Biochemist: This site mixes exposed aromatic and aliphatic side chains with charged ones, so a binder has to cover greasy surface while leaving the polar groups with partners or water. The target is a HEAT repeat domain-containing protein from Eggerthellaceae.

The target sequence is: MEEITKSGVRALVEAGDERALLALFDEDPSRVRRYLTRLTRAADDACRARAVVCFRTLSRERSAHMPEFFLEIVRRSLWEMNEEGGNVAWSAPEVAGAVIAGSPVRYGGFFSYLFHAAVDEPSFQPSLLAAFELVSAADPSLTRPFEEQARALREAL

The starting minibinder is: MSRKENTEKFEKEFKENVDPEEFETYEKFKDDEEFGKFKSLIAKAYFQTDDKRERRKLHKLFFFLLFLFQTGDSERYLKFFEKFAKKFLKRKKR

Folding the sequences together gives this model.
Amino acid sequence: MEEITKSGVRALVEAGDERALLALFDEDPSRVRRYLTRLTRAADDACRARAVVCFRTLSRERSAHMPEFFLEIVRRSLWEMNEEGGNVAWSAPEVAGAVIAGSPVRYGGFFSYLFHAAVDEPSFQPSLLAAFELVSAADPSLTRPFEEQARALREAL
Amino acid sequence: MSRKENTEKFEKEFKENVDPEEFETYEKFKDDEEFGKFKSLIAKAYFQTDDKRERRKLHKLFFFLLFLFQTGDSERYLKFFEKFAKKFLKRKKR
Repeated sequence: MEEITKSGVRALVEAGDERALLALFDEDPSRVRRYLTRLTRAADDACRARAVVCFRTLSRERSAHMPEFFLEIVRRSLWEMNEEGGNVAWSAPEVAGAVIAGSPVRYGGFFSYLFHAAVDEPSFQPSLLAAFELVSAADPSLTRPFEEQARALREAL
Repeated sequence: MSRKENTEKFEKEFKENVDPEEFETYEKFKDDEEFGKFKSLIAKAYFQTDDKRERRKLHKLFFFLLFLFQTGDSERYLKFFEKFAKKFLKRKKR
């Protein structure tokens, strides 16, 4: 059995090989989460977007079995938006949004916290809009209360 | 301004800016002793600063506090929360 590596996870993310990624996740969930998180901070926009989609897939496929694991991802993302070093975690809104969008019945109640954490911080606003689109696609009722604010934000960017 | 007065003023401003789901969570925990302690700390810090950016940060911390109490696993994050709030209080030398 091969050790799970950063380059191995990146290759699966870039290939869109969700089945293989889930197999690695089942072997070492924490390591796959850490390597995906690094990819959401990468300079390559396409790589970041694919890594975010991978968080949605993991949440959709595994949160029923591991609900606290994915809740902790949301909790950590929200904390990063409030911490002094939050500018480094520019994609934190998308990561939280992807987890919510993957399991909206389970985590949808946390979208309002995500929106409030990011809406007034310019460095998080593009990522918040991406998170908004992911969550809205999964369940429009979760984003409906914030639609006017999101529209105004899109126009200002 | 007294701790009670600060808390009441902060609560009024908070209630003007929340949605129904956030208000329901606040109502669930508003009388909790530990929640009240952290709420008072935030309110004191909020009214010791004139900086709008710092006030927005303290509002965000309050929403994070609600999230922590709603989800129940909070000890690590409450330590960071207290450190953040005390940083604002220290800027105003008594």

Structural biologist: The structures, and every effect on binding, are computed rather than measured. Each candidate is compared with the template, the best design up to that point, and mutations are always in the binder.

Biochemist: Take p.Gly36Val, in the third helix, where the glycine has no lasting contact with the target.

Structural biologist: Predicted binding is essentially unchanged, and the template stays. Valine does not engage the target either.

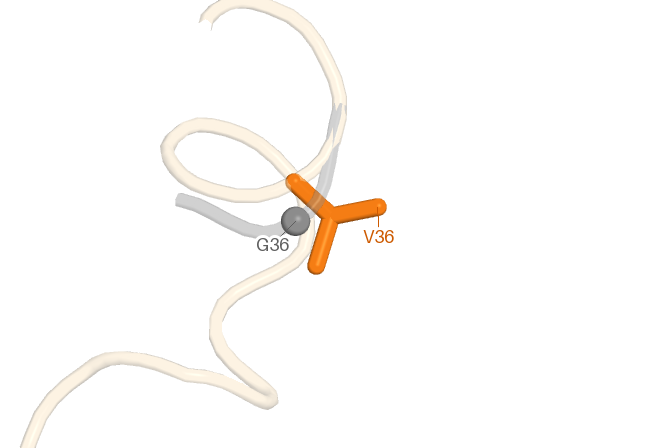
Close-up of p.Gly36Val with no target residue in range; in the close-ups, old side chains are gray, new ones orange and target residues blue. These views use one predicted model apiece and draw its polar contacts as dashes; the discussion ignores those that don't recur across predictions.

Biochemist: What about p.Asn17Leu + p.Phe80Leu? Asn17, in the first helix, grazes target His116, and Phe80, in the fifth, rests on target Trp79.

Structural biologist: The calculation favors the pair, which enters the template. Neither leucine holds a consistent target contact in this model, so the contacts don't explain the gain, and neither can be credited alone.

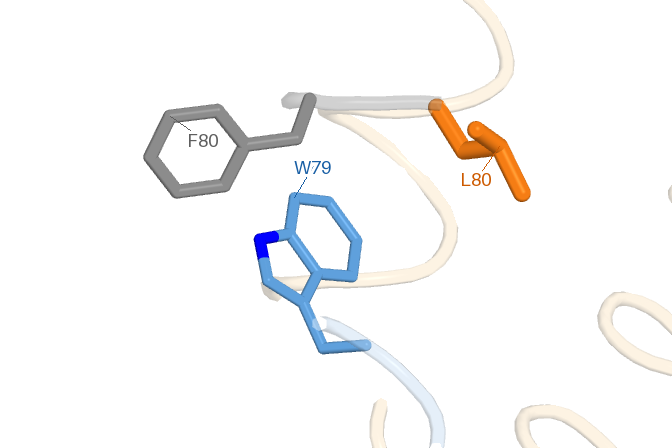
p.Phe80Leu beside target Trp79.

Biochemist: Phe67, in the fourth helix, sits among target Val74, Arg75, Leu78, Phe110 and Tyr113. How does p.Phe67Leu fare?

Structural biologist: Predicted affinity is much lower, so Phe67 stays. Leucine keeps those neighbors except Val74, and nearby contacts rearrange. The pocket probably needs the reach and broad face of the ring.

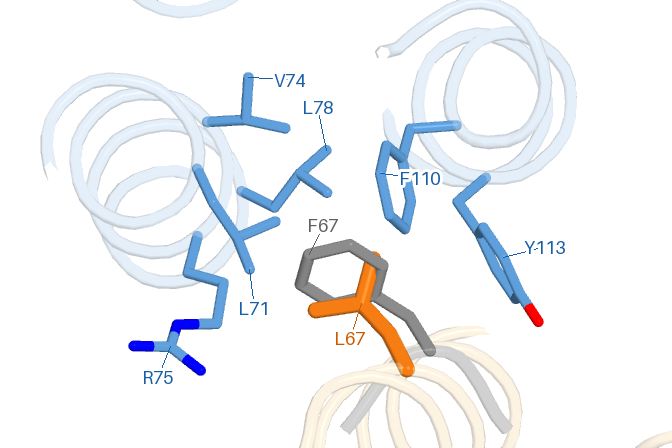
p.Phe67Leu among target Leu71, Val74, Arg75, Leu78, Phe110 and Tyr113.

Biochemist: Next door, Leu66 leans on target Tyr113. And p.Leu66Phe?

Structural biologist: That is expected to hurt, and is dropped. Phenylalanine still meets Tyr113, but binder Glu22 trades its hydrogen bond to target His116 for one to Ser112. The extra bulk may shift the surrounding side chains.

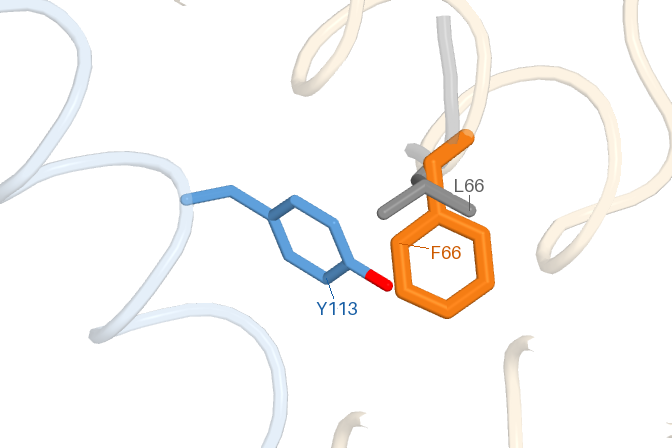
p.Leu66Phe beside target Tyr113.

Biochemist: Now p.Arg76Met + p.Lys79Tyr, in the fifth helix. Binder Arg76 forms a salt bridge with target Glu72 and touches Trp79, though it lies near the target's Arg75 and Arg76. Lys79 just brushes target Trp79.

Structural biologist: The pair is strongly disfavored and left out. The calculation can no longer place the binder reliably, so there are no new contacts to read. Losing the salt bridge could matter, but so could adding the tyrosine.

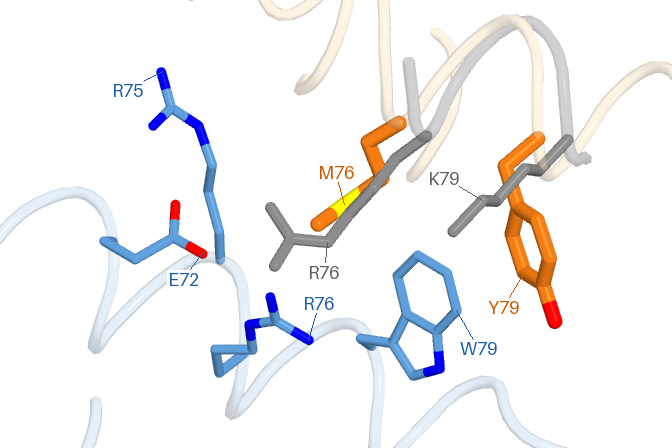
p.Arg76Met + p.Lys79Tyr with target Glu72, Arg75, Arg76 and Trp79.

Biochemist: In the fourth helix, Gln70 lies against target Tyr113 and hydrogen-bonds to it. What does p.Gln70His do?

Structural biologist: Predicted binding is stronger, and His70 joins the template. It keeps the hydrogen bond and also reaches target Phe110. A flat, polar ring seems suited to meeting both aromatics while still satisfying the tyrosine.

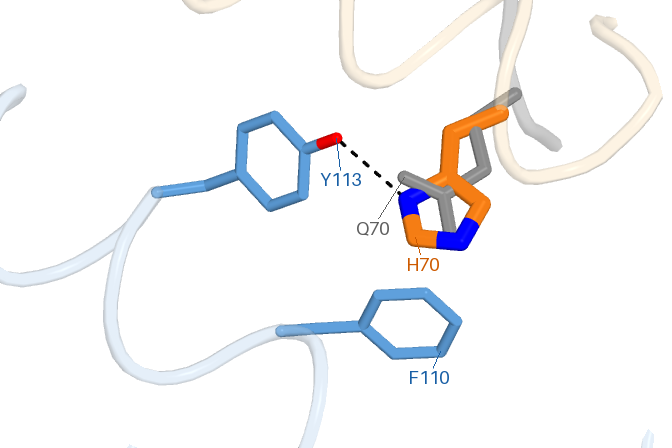
p.Gln70His with target Phe110 and Tyr113.

Biochemist: Consider p.Leu17Asn + p.Ser74Thr. In the current model Leu17 skims target His116, and Ser74, in a loop, skims target Arg75.

Structural biologist: Together they are expected to hurt badly, and neither is kept. Asn17 still skims His116, Thr74 has no stable partner, and binder Leu68 leaves Arg75. Such marginal contacts hardly explain so large a loss.

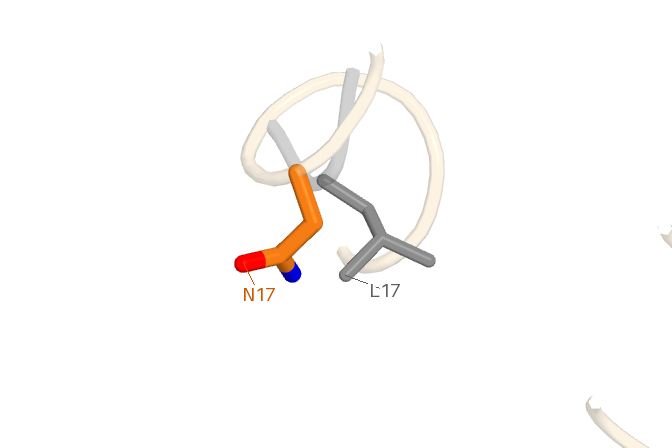
p.Leu17Asn, with no target residue near enough to draw.

Biochemist: And p.His70Ile, replacing the ring that contacts target Phe110 and bonds to Tyr113?

Structural biologist: Predicted affinity falls sharply, so histidine remains. Isoleucine touches Tyr113, but misses Phe110 and cannot hydrogen-bond through its side chain. Glutamine and histidine both can, which suggests that hydrophobicity alone is not enough here.

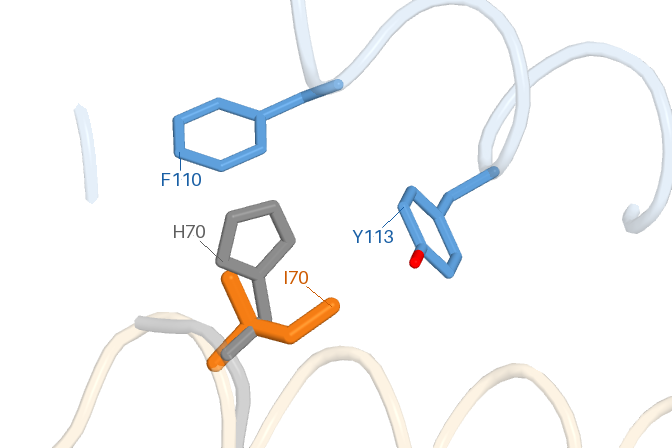
p.His70Ile with target Phe110 and Tyr113.

Biochemist: Then p.Glu22Arg + p.Phe64Ile. Glu22, in the second helix, touches target Ser112 and hydrogen-bonds to His116. Phe64, in the fourth, spans target Arg75, Leu78 and Trp79.

Structural biologist: The calculation disfavors this candidate, and the template stands. Arg22 bonds to Ser112 and touches Tyr113 but abandons His116, while Ile64 retains only Leu78. Either the lost histidine bond or the reduced coverage could be responsible.

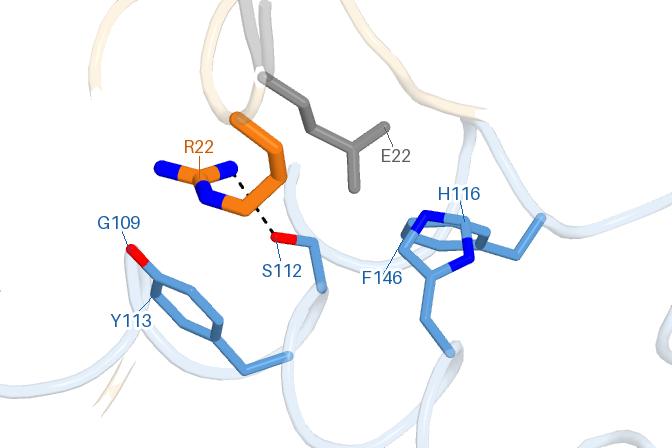
p.Glu22Arg with target Gly109, Ser112, Tyr113, His116 and Phe146.

Biochemist: In the present template, Leu80 does lie against target Trp79. What happens with p.Leu80Ser?

Structural biologist: Predicted binding is far weaker, and leucine is retained. Serine still touches Trp79, but a small hydroxyl side chain is presumably poor cover for an indole, compared with leucine or phenylalanine. It may also destabilize the helix.

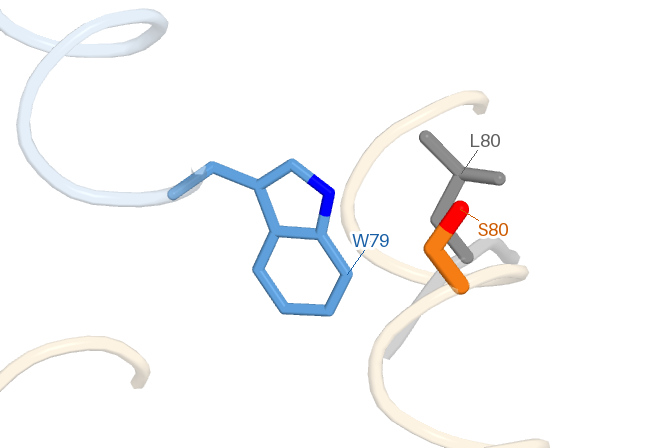
p.Leu80Ser beside target Trp79.

Biochemist: How about p.Val18Ile + p.Thr71Ile? Val18, in a loop, is at the fringe of target His116. Thr71, in the fourth helix, meets target Leu71 and Phe110.

Structural biologist: Predicted affinity is lower, so both are discarded. Ile18 makes no persistent contact, while Ile71 keeps threonine's neighbors and adds target Arg75. Added contact need not mean a better fit, though the cost could come from either mutation.

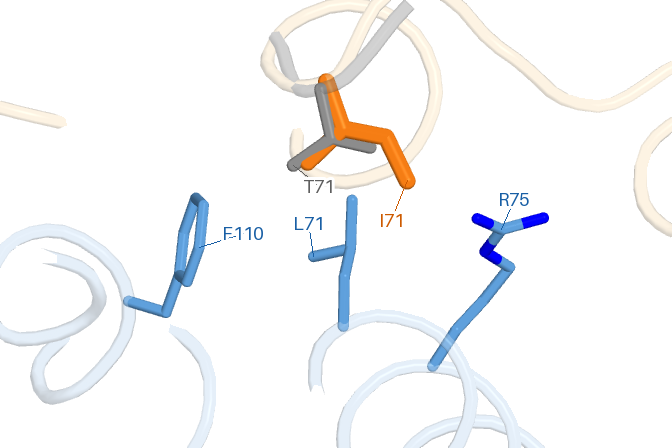
p.Thr71Ile with target Leu71, Arg75 and Phe110.

Biochemist: Phe84, in the fifth helix, touches target Trp79 and Glu84. What of p.Phe84Leu?

Structural biologist: It is expected to help, and is carried forward. Leucine stays on Trp79 and meets target Asn82 in place of Glu84. A smaller hydrophobic side chain may settle more easily beside the indole at this polar edge.

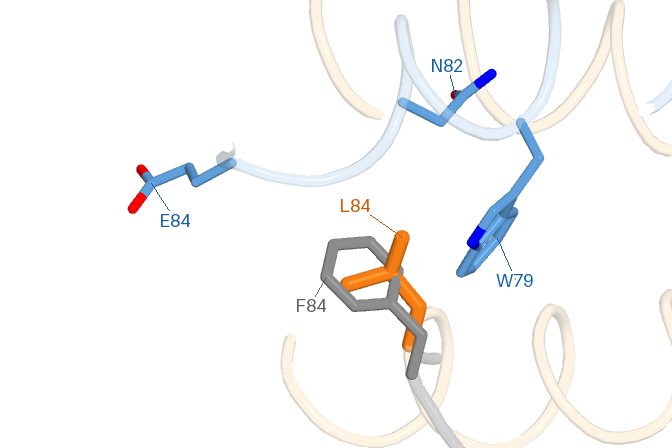
p.Phe84Leu with target Trp79, Asn82 and Glu84.

Biochemist: And p.Phe62Ala? Phe62 is in the fourth helix but has no regular partner on the target.

Structural biologist: It is disfavored, so Phe62 stays. Alanine has no partner either, and binder Leu68 loses target Arg75. The ring may support the binder's own fold and so help position this helix.

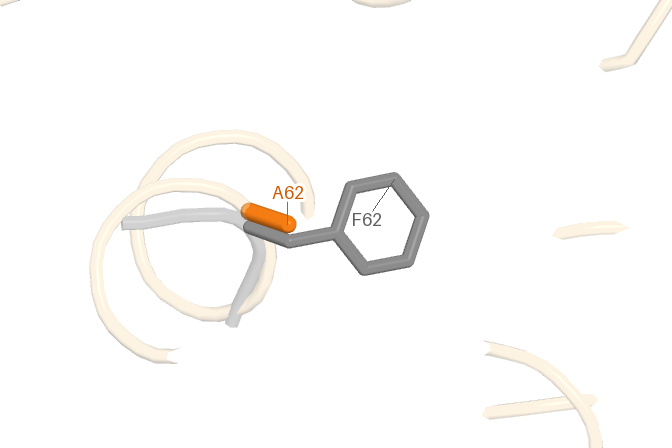
p.Phe62Ala, with no target residue within drawing distance.

Biochemist: On the same helix, take p.Arg53Ser + p.Thr71Asn. Arg53 lightly touches target Glu121, and Thr71 lies against target Leu71 and Phe110.

Structural biologist: Predicted binding weakens greatly, and the template is unchanged. Ser53 loses touch with the target, Asn71 keeps only Phe110, and binder His70 no longer nestles against Phe110 and Tyr113. An amide may disturb this nonpolar corner, but its effect can't be separated from removing the arginine.

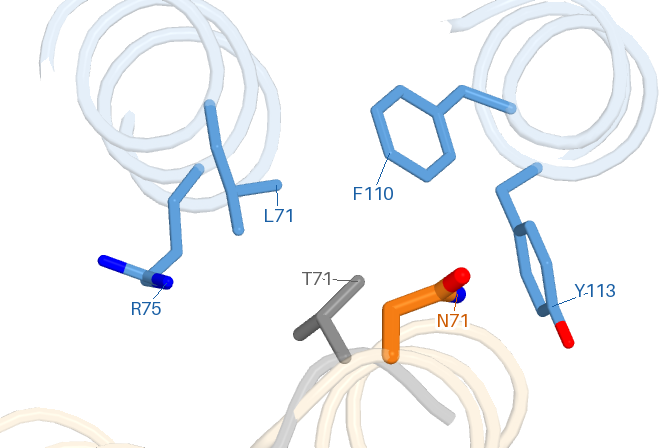
p.Thr71Asn with target Leu71, Arg75, Phe110 and Tyr113.

Biochemist: What about p.Thr25Val + p.Phe81Val? Thr25, in the second helix, grazes target Tyr113, and Phe81, in the fifth, grazes target Trp79.

Structural biologist: Predicted affinity is higher, and both valines go into the template. Their contacts remain glancing, while binder Phe64 gains target Arg75 and Leu84 loses Asn82. The benefit may come indirectly from how the helices settle, and cannot be assigned to one valine.

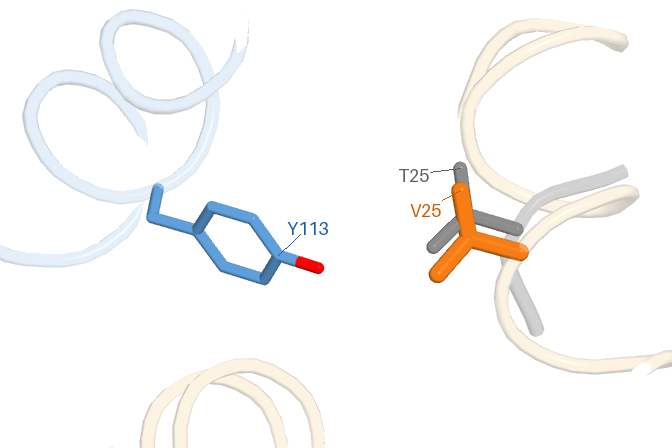
p.Thr25Val beside target Tyr113.

Biochemist: Glu22 now hydrogen-bonds to both Ser112 and His116 of the target. How does p.Glu22Ala compare?

Structural biologist: The calculation disfavors it, so glutamate remains. Alanine reaches neither partner. This single mutation suggests that the carboxylate's bonds contribute, consistent with the earlier arginine candidate, which also lost His116.

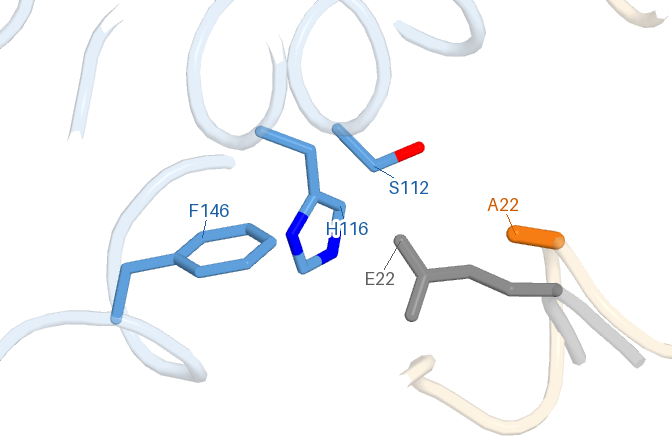
p.Glu22Ala with target Ser112, His116 and Phe146.

Biochemist: And p.Asp31Asn, at a loop residue with no sustained target contact?

Structural biologist: Predicted binding is weaker, and Asp31 is kept. Asparagine also stays clear of the target, so the contacts offer no explanation.

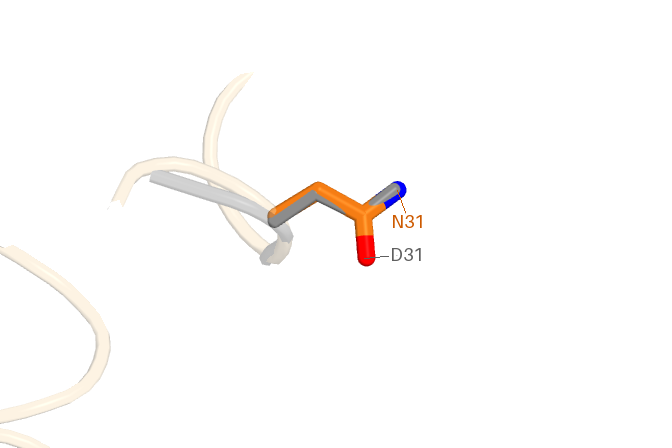
p.Asp31Asn, with no target residue close enough to show.

Biochemist: Consider p.Arg53His + p.Phe67Met. Arg53 now makes a salt bridge with target Glu121, and Phe67 occupies the pocket of target Val74, Arg75, Leu78, Phe110 and Tyr113.

Structural biologist: This is expected to hurt considerably, and is not adopted. His53 loses Glu121, although binder Lys60 picks up that salt bridge. Met67 misses Val74 and Phe110. As with leucine, an underfilled pocket is plausible, but His53 may share the cost.

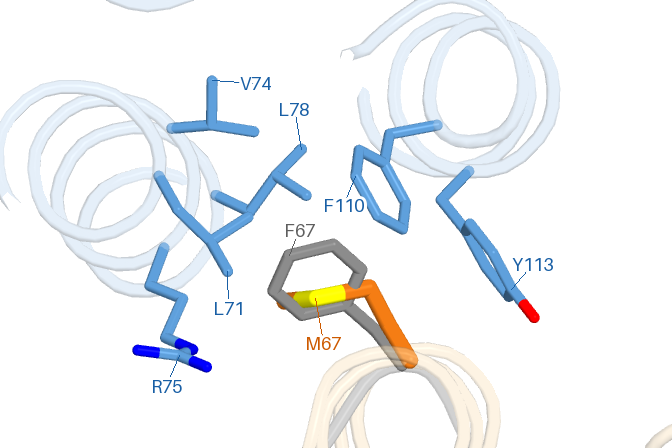
p.Phe67Met among target Leu71, Val74, Arg75, Leu78, Phe110 and Tyr113.

Biochemist: Which design comes out best overall?

Structural biologist: The one carrying p.Asn17Leu + p.Thr25Val + p.Gln70His + p.Phe80Leu + p.Phe81Val + p.Phe84Leu. Its predicted binding is far stronger than the starting design's, and its interface is modelled with confidence.

Its sequence is: MSRKENTEKFEKEFKELVDPEEFEVYEKFKDDEEFGKFKSLIAKAYFQTDDKRERRKLHKLFFFLLFLFHTGDSERYLKLVEKLAKKFLKRKKR

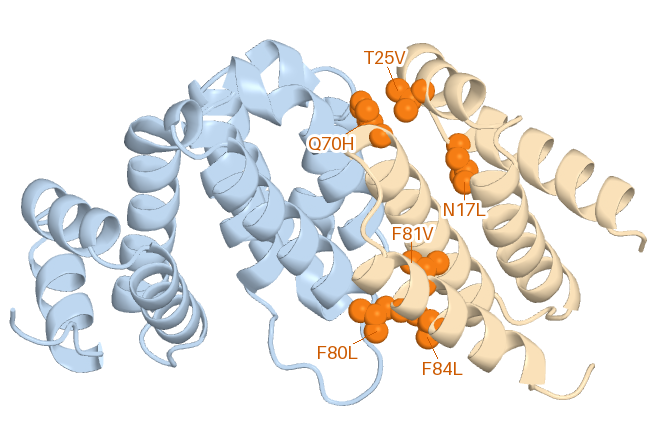
The final complex, with the target pale blue, the binder pale orange and the side chains that differ from the start as orange spheres.

Biochemist: So what does this target want from a binder?

Structural biologist: The predictions favor a largely hydrophobic fourth helix, with phenylalanine at 67 filling the pocket between target Val74, Leu78, Phe110 and Tyr113. Beside it, they favor leucine at 66 and histidine at 70, a ring that can also hydrogen-bond to Tyr113. Binder Phe64 and Thr71 extend that surface, though they were varied only in pairs. Against target Trp79, medium-sized hydrophobic side chains do well, with leucines at 80 and 84 alongside binder Tyr77.

Around the rim, the calculation prefers glutamate at 22 for target Ser112 and His116. The final model also pairs binder Arg53 with target Glu121 and binder Lys87 with target Glu84, although neither was changed alone.

The predictions argue against shrinking 67, enlarging 66, giving up the hydrogen bonds at 22 or 70, and putting a small polar residue at 80. They also favor keeping binder Phe62 and Asp31, even though neither holds on to the target.